# Editing a nanobody against a DUF1593 protein

The target is a DUF1593 domain-containing protein from Bacteroidales. The site of interest combines a largely hydrophobic helical surface with a neighboring loop and strand.

Target sequence: MKKVLFFFFFLTAWSLYSEAQVANEDKHRLIVTTDLGGTDPDDIQSMIHLLLCSNVIDIEGLISSQVWMDDPDKTAKISEVVEQFGEVLPRLNKHAEGDPSLNQLRAIIKRGQPSSNMTGVGQDKDSPGSELIISVVDKKKDQRPVWLAAWGGMNTIAQALWKVKHTRSEKDLKKFTAKIRIYDV

Starting nanobody: EVQLVESGGGLVQPGGSLRLSCAASGSISILNTMAWYRQAPGKGRELVAGIILSVEPNYADSVKGRFTISRDNAKNTLYLQMNSLRPEDTAVYYCAFEDFVAAGEDDFDYWGQGTLVTVSS

Predicted complex (target, then binder):
């Protein structure tokens, strides 16, 4: 439910922005961290709904979070949803432009932090997910803000921020943080 | 620039409860980290519990199930509910604050004066 409300808010904000400017195809940039595949089947439906919006949102990261130390590989669950979406993608392309290829979606699936709490943040705890956040925000060719939606997995966002703080000047940290928008669902 | 005001320490019998409070004021980012540390006589300072953003709180093993950390984000106030207190919980409890993501003791720039908790029969 909260993820569905996020979609409505995010899309309405984008729509209002488009009305205030000359019509163009500037999509909002989004990374999602998720604990997909727990006991909540609504997480899968929310991911499918997100993917159905990929013609109006630039989805640049789908990051698994580790809720429990013994949880199964959450990237496999994200991959399963992406493959299910790929079965309908050819029909969607008949009616809308701007959908990503299935290979583009596969490439942005990353594992986040191996722990669900603060012990997963700090020195020597970089993950593919935290590094993806940094690389996406660092894209110089794209000055648009990057939205970071936490559907669980805030610790991966925290690790990215921790790494930037400990590897960059205060000035460069401020530039990095000015480019992000964090929404915790 | 950040001010920390701690309260709630005192003397309590074993099995009792205390609630510590730490109010942070000043110019504070939304990315702040707050934590409780404690230092028993003759020992180093150790993490009790910490909170960053909405990340699940971390607890020292010795306090899990007995202590609960929470934060009122509107007031920038950190709480520690300490239940089933034991003599080994006797220490000076410190509030620690960093105006950004923090992962270890050395990351915190701001510390409270400490509040003494004594658990004694």
């Amino acid at each position: 439910m909260k993820k569905v409300l996020f979609f409505f808010f995010f899309l309405t904000a984008w729509s209002l922005y488009s009305e205030a400017q000359v019509a163009n195809e500037d999509k909002h940039r989004l990374i999602v961290t998720t604990d997909l595949g727990g006991t909540d089947p609504d997480d899968i439906q929310s991911m499918i709904h997100l993917l159905l919006c990929s013609n109006v949102i630039d989805i640049e990261g789908l990051i698994s979070s580790q809720v429990w130390m013994d949880d199964p590989d959450k990237t496999a669950k994200i991959s399963e949803v992406v493959e299910q979406f790929g079965e309908v993608l050819p029909r969607l392309n008949k009616h809308a432009e701007g959908d990503p290829s299935l290979n583009q979606l596969r490439a942005i699936i990353k594992r986040g932090q191996p722990s669900s709490n603060m012990t997963g943040v700090g020195q020597d705890k970089d993950s593919p997910g935290s590094e993806l956040i940094i690389s996406v925000v660092d894209k110089k060719k794209d000055q648009r803000p990057v939205w970071l939606a936490a559907w669980g997995g805030m610790n991966t966002i925290a690790q990215a921020l921790w790494k930037v703080k400990h590897t960059r000047s205060e000035k460069d940290l401020k530039k990095f943080t000015a480019k992000i928008r964090i929404y915790d669902v | 620039e950040v001010q920390l005001v701690e309260s709630g320490g005192g003397l309590v019998q074993p099995g009792g409860s205390l609630r510590l409070s730490c109010a942070a004021s000043g110019s504070i980012s939304i990315l702040n980290t707050m934590a409780w540390y404690r230092q028993a006589p003759g020992k180093g300072r150790e993490l009790v519990a910490g909170i960053i953003l909405s990340v699940e709180p971390n607890y020292a093993d010795s306090v899990k199930g007995r202590f609960t950390i929470s934060r009122d984000n509107a007031k920038n106030t950190l709480y520690l509910q300490m239940n089933s207190l034991r003599p080994e919980d006797t220490a000076v409890y410190y509030c620690a604050f960093e105006d950004f993501v923090a992962a270890g003791e050395d990351d915190f720039d701001y510390w409270g004066q400490g509040t003494l908790v004594t658990v004694s029969s």

Nothing here is measured in a lab: a model predicts the structures and judges each edit by the computed interface. Numbering is sequential along each chain, with no antibody scheme applied.

At the start, the nanobody's CDR2 loop lies against the target's S116 to T119 loop, M154, N155 and D184, while CDR3 covers the helical surface around L161, W162 and K165. Each step edits the best design so far, called the parent sequence.

## 1. What does I to S at position 52 do?

The binder's I52, in CDR2, rests against the target's M118. With serine, the design is expected to be a much weaker binder, and the model cannot place it reliably. A small polar side chain probably leaves the greasy methionine poorly covered.

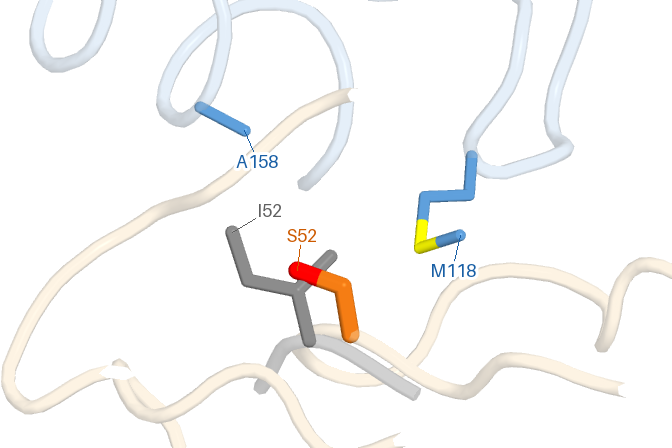
I to S at position 52, with the old side chain in gray, the new one in orange and target residues M118 and A158 in blue. Here and below, any dashes link polar atoms that lie close in one sampled model; the text counts only contacts that most of the models share.

## 2. What about V to E at position 55 with A to L at position 102?

The binder's V55 nestles among the target's N117, M118, M154 and N155, while A102 only grazes M118 and W162. By the model, this variant is far less likely to bind, and no convincing pose emerges. Burying a charge at 55 could be costly, though the bulkier leucine may also contribute.

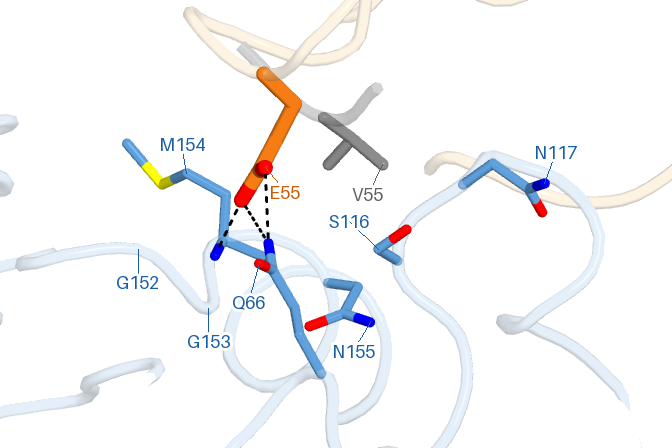
V to E at position 55, near target residues N117, M154 and N155.

## 3. Does D to E at position 107 matter?

In CDR3, D107 hydrogen bonds to the target's W162 and H166. The edited design is expected to be a stronger binder and becomes the parent sequence.

E107 loses the bond to H166 but keeps the one to W162 and now also leans on that tryptophan. The backbone of the binder's V101 gains a hydrogen bond to the target's K165. Glutamate carries the same charge one carbon farther out, which may let the loop settle more comfortably.

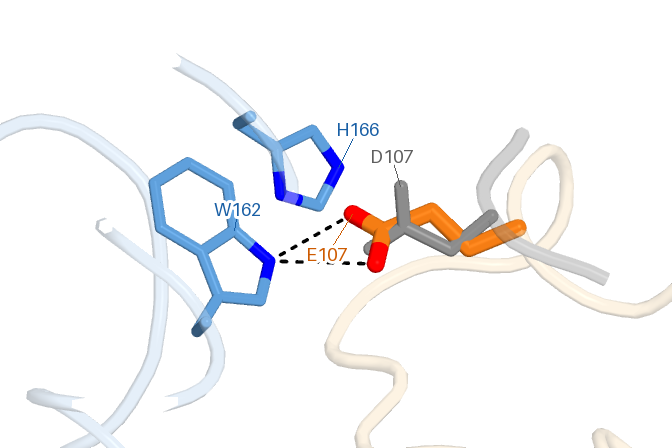
D to E at position 107, with the target's W162 and H166.

## 4. How do I to F at position 52 and N to Y at position 58 fare?

In the parent sequence, I52 touches the target's M118 and V121, and N58 touches N117 and M118. A much weaker binder is expected from this pair, with no dependable pose. Two new rings might crowd the target loop, but this step cannot separate their effects.

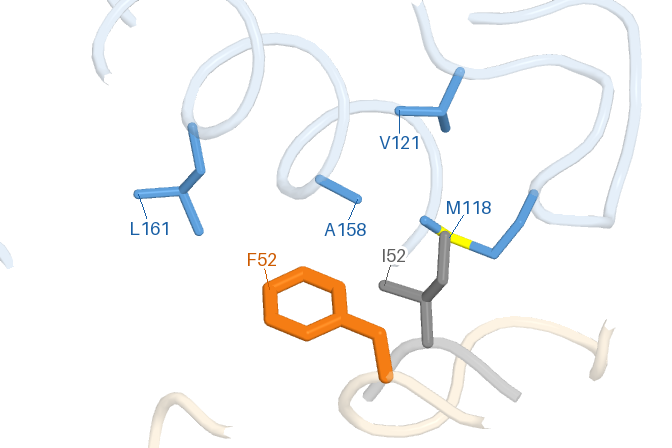
I to F at position 52, among target residues M118, V121, A158 and L161.

## 5. What comes of T to R at position 33 with I to V at position 51?

T33 in CDR1 and I51 in CDR2 each just brush the target's M118. The model finds the variant far less likely to bind and settles on no clear placement. Such faint contacts do not explain the loss. Arginine may fit poorly here, or either edit may disturb the binder's loops.

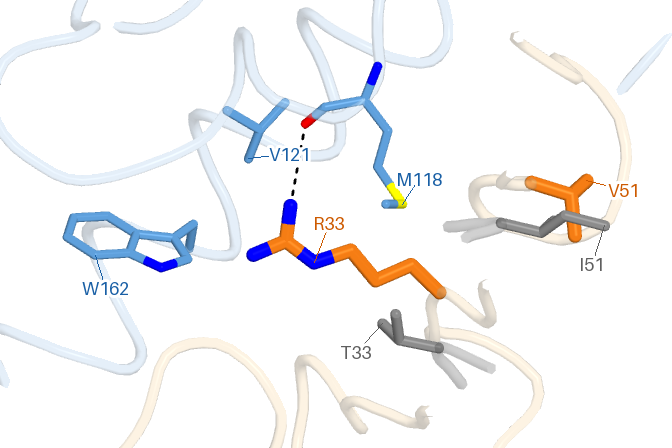
T to R at position 33 and I to V at position 51, with target residues M118, V121 and W162.

## 6. What follows E to Y at position 56 and V to I at position 101?

The binder's E56 hydrogen bonds to the target's S116. Its V101 sits against A158, L161 and W162, with a backbone bond to K165. Together, the edits are expected to give a much weaker binder.

The pose shifts. Y56 bonds to the S116 backbone and touches M154, while I101 trades packing against L161 for K165. The binder's D99 gains a backbone bond to K165, but its L31, S54 and V55 lose their respective contacts with L161, D184 and N117. Either larger side chain could be pushing the nanobody out of position.

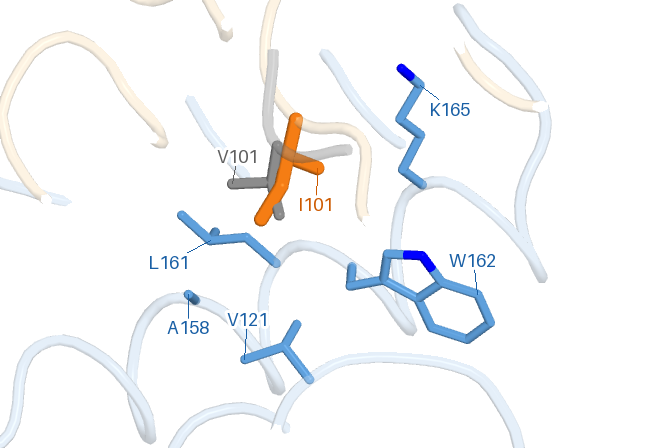
V to I at position 101, beside the target's A158, L161, W162 and K165.

## 7. How does A to P at position 103 play out?

A103, in CDR3, lies against the target's V121 and W162. With proline, the design is less likely to bind, by the model. P103 keeps both contacts, but the binder's L31 and E107 stop packing against L161 and W162, respectively. Proline restricts the backbone, which may not suit the way this particular parent sequence sits.

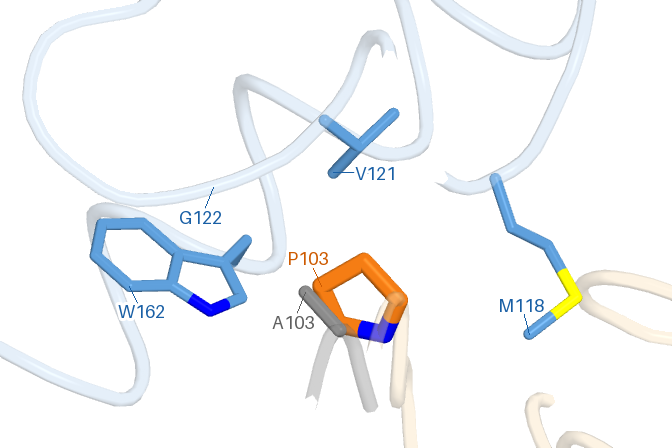
A to P at position 103, with target residues V121, G122 and W162.

## 8. What is the effect of G to V at position 50?

G50, in CDR2, makes only glancing contact with the target's M118. The valine variant is expected to be a far weaker binder and has no trustworthy pose. Glycine may be leaving space that a branched side chain would obstruct.

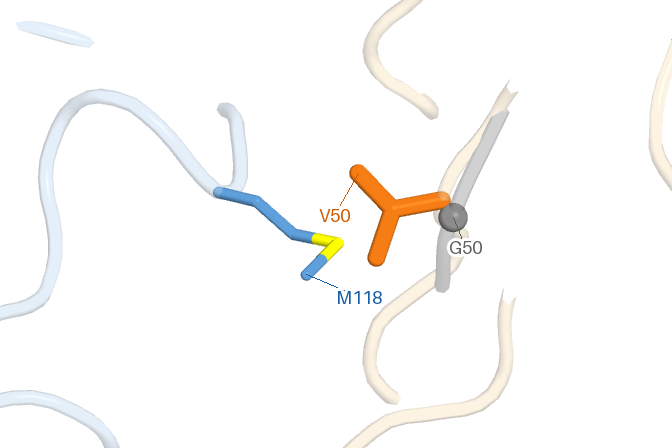
G to V at position 50 near the target's M118, with the variant laid onto the parent sequence's pose.

## 9. And L to R at position 31?

L31, in CDR1, meets the target's L161. Binding becomes much less likely by the model, which offers no reliable complex. The likely trouble is a long, charged side chain beside a hydrophobic patch, more than the loss of the leucine contact itself.

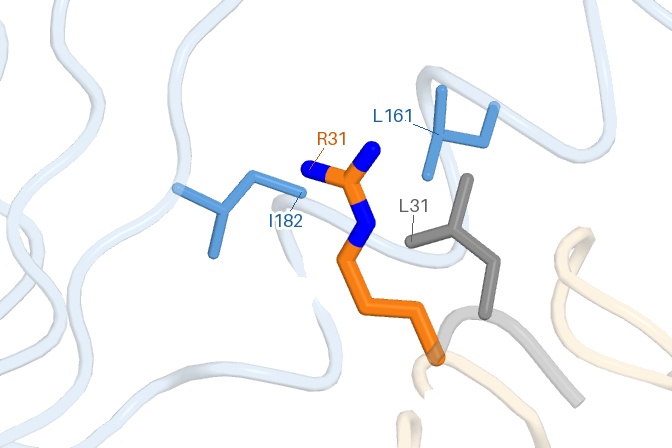
L to R at position 31, with the target's L161 and I182.

## 10. What does S to V at position 54 change?

The binder's S54 hydrogen bonds to D184, on a target strand. This edit is expected to make a weaker binder. V54 finds no lasting partner, the binder's V55 loses N117 and N155, and its L31 leaves L161. Valine has no hydroxyl to offer the aspartate, so CDR2 probably loses an anchor.

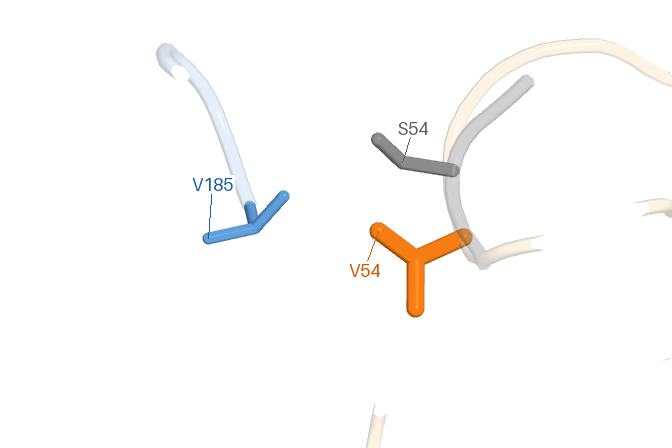
S to V at position 54 near the target's V185, with the old binder laid onto the new pose.

## 11. What about S to K at position 54 with F to Q at position 100?

S54 bonds to the target's D184, and F100 in CDR3 fits against L161, K165, L173 and T177. The model rates this design far less likely to bind and cannot position it with confidence. Lysine may be too long despite its complementary charge, and glutamine gives up a broad hydrophobic ring. Either could be responsible.

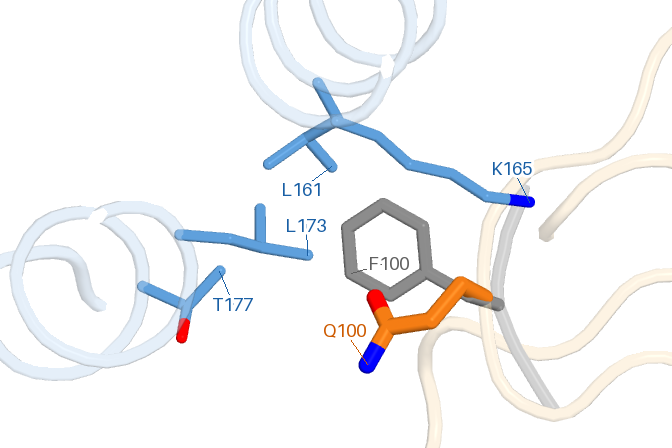
F to Q at position 100, among target residues L161, K165, L173 and T177.

## 12. How do I to F at position 52 and A to P at position 103 fare?

The binder's I52 touches the target's M118 and V121, and its A103 touches V121 and W162. The pair is expected to make a stronger binder, so both edits join E107 in the parent sequence.

F52 keeps M118 and reaches A158 in place of V121, while P103 retains alanine's partners. The binder's S54 adds a backbone hydrogen bond to D184, although L31 and E107 lose the same packing as in step 7.

Proline alone is unfavorable, so F52 makes the difference in its presence, perhaps by bridging the target's loop and helix. That casts suspicion on Y58 in step 4, though F52 might instead depend on P103.

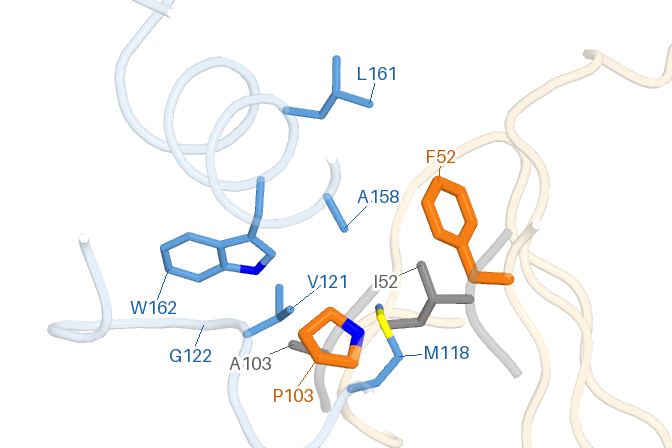
I to F at position 52 and A to P at position 103, with target residues M118, V121, A158 and W162.

## 13. What comes of L to E at position 31 with L to Q at position 53?

The binder's L31 now only skims the target's L161 and I182, while L53 rests on M154. The result is expected to be a much weaker binder, with no well-defined pose. Both edits put polar groups beside hydrophobic residues, a plausible cost that cannot be pinned on either alone.

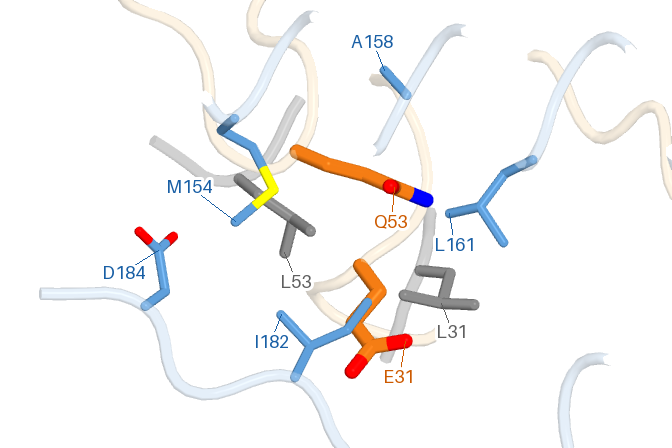
L to E at position 31 and L to Q at position 53, laid onto the parent sequence's pose near the target's M154, L161 and I182.

## 14. What does S to R at position 54 do?

S54 now bonds to the target's D184 through both side chain and backbone. With arginine, the design is far less likely to bind, by the model, and its placement is uncertain. Arginine can pair with aspartate in principle, but this spot seems to need a small hydrogen bond donor.

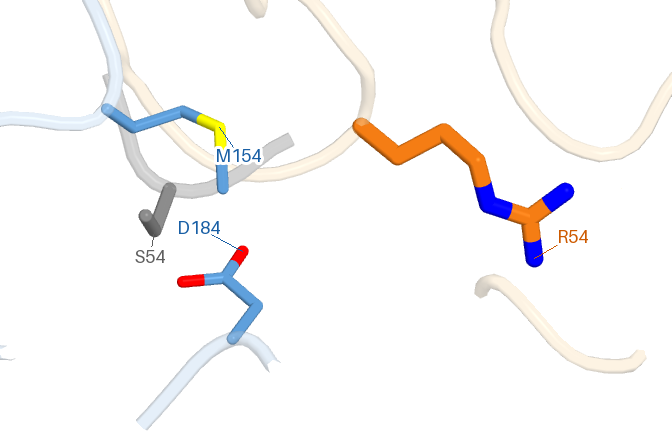
S to R at position 54, laid onto the parent sequence's pose beside the target's M154 and D184.

## 15. What if S to R at position 54 comes with V to Y at position 55?

S54 holds the target's D184, and V55 tucks between N117, M118, M154 and N155. A far weaker binder is expected, again without a credible pose. Arginine alone already causes a large loss, so this says little about tyrosine.

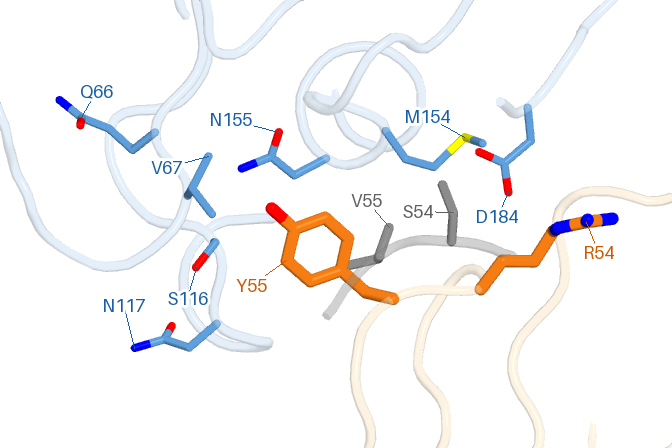
S to R at position 54 and V to Y at position 55, with target residues N117, M154, N155 and D184.

## What does this target want from a binder?

The best design comes from step 12 and carries I to F at position 52, A to P at position 103 and D to E at position 107. It is expected to be a much stronger binder than the start, and its interface is predicted with confidence.

Final sequence: EVQLVESGGGLVQPGGSLRLSCAASGSISILNTMAWYRQAPGKGRELVAGIFLSVEPNYADSVKGRFTISRDNAKNTLYLQMNSLRPEDTAVYYCAFEDFVAPGEDEFDYWGQGTLVTVSS

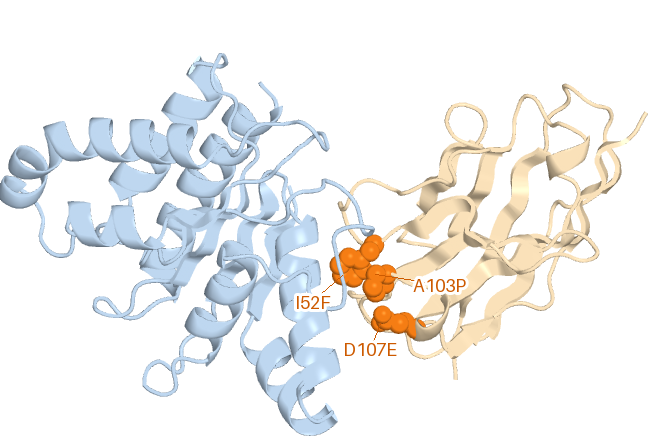
The final complex, with the target in pale blue, the binder in pale orange and side chains that differ from the start as orange spheres.

In CDR2, the predictions favor hydrophobic cover for the target's M118 and M154, supplied by F52, L53 and V55. Polar contacts flank this patch: the binder's E56 bonds to S116, and its small S54 bonds to D184.

In CDR3, the favored design sets aromatic F100 and compact V101 against the helical surface around the target's L161, with P103 on V121 and W162. Proline is favored only alongside F52. Acidic residues complete the interface: the binder's E98 and E107 form salt bridges with K165, and in this design E107 hydrogen bonds to both W162 and H166.

The predictions argue against serine at binder position 52, valine at 50 or 54, and arginine at 31 or 54. Less certainly, because the edits come in pairs, they discourage polar replacements at 53, 55 and 100 and added bulk at 33, 56, 58, 101 and 102. Overall, they favor a snug hydrophobic center, a small hydroxyl facing the target's D184, and acids within reach of its K165.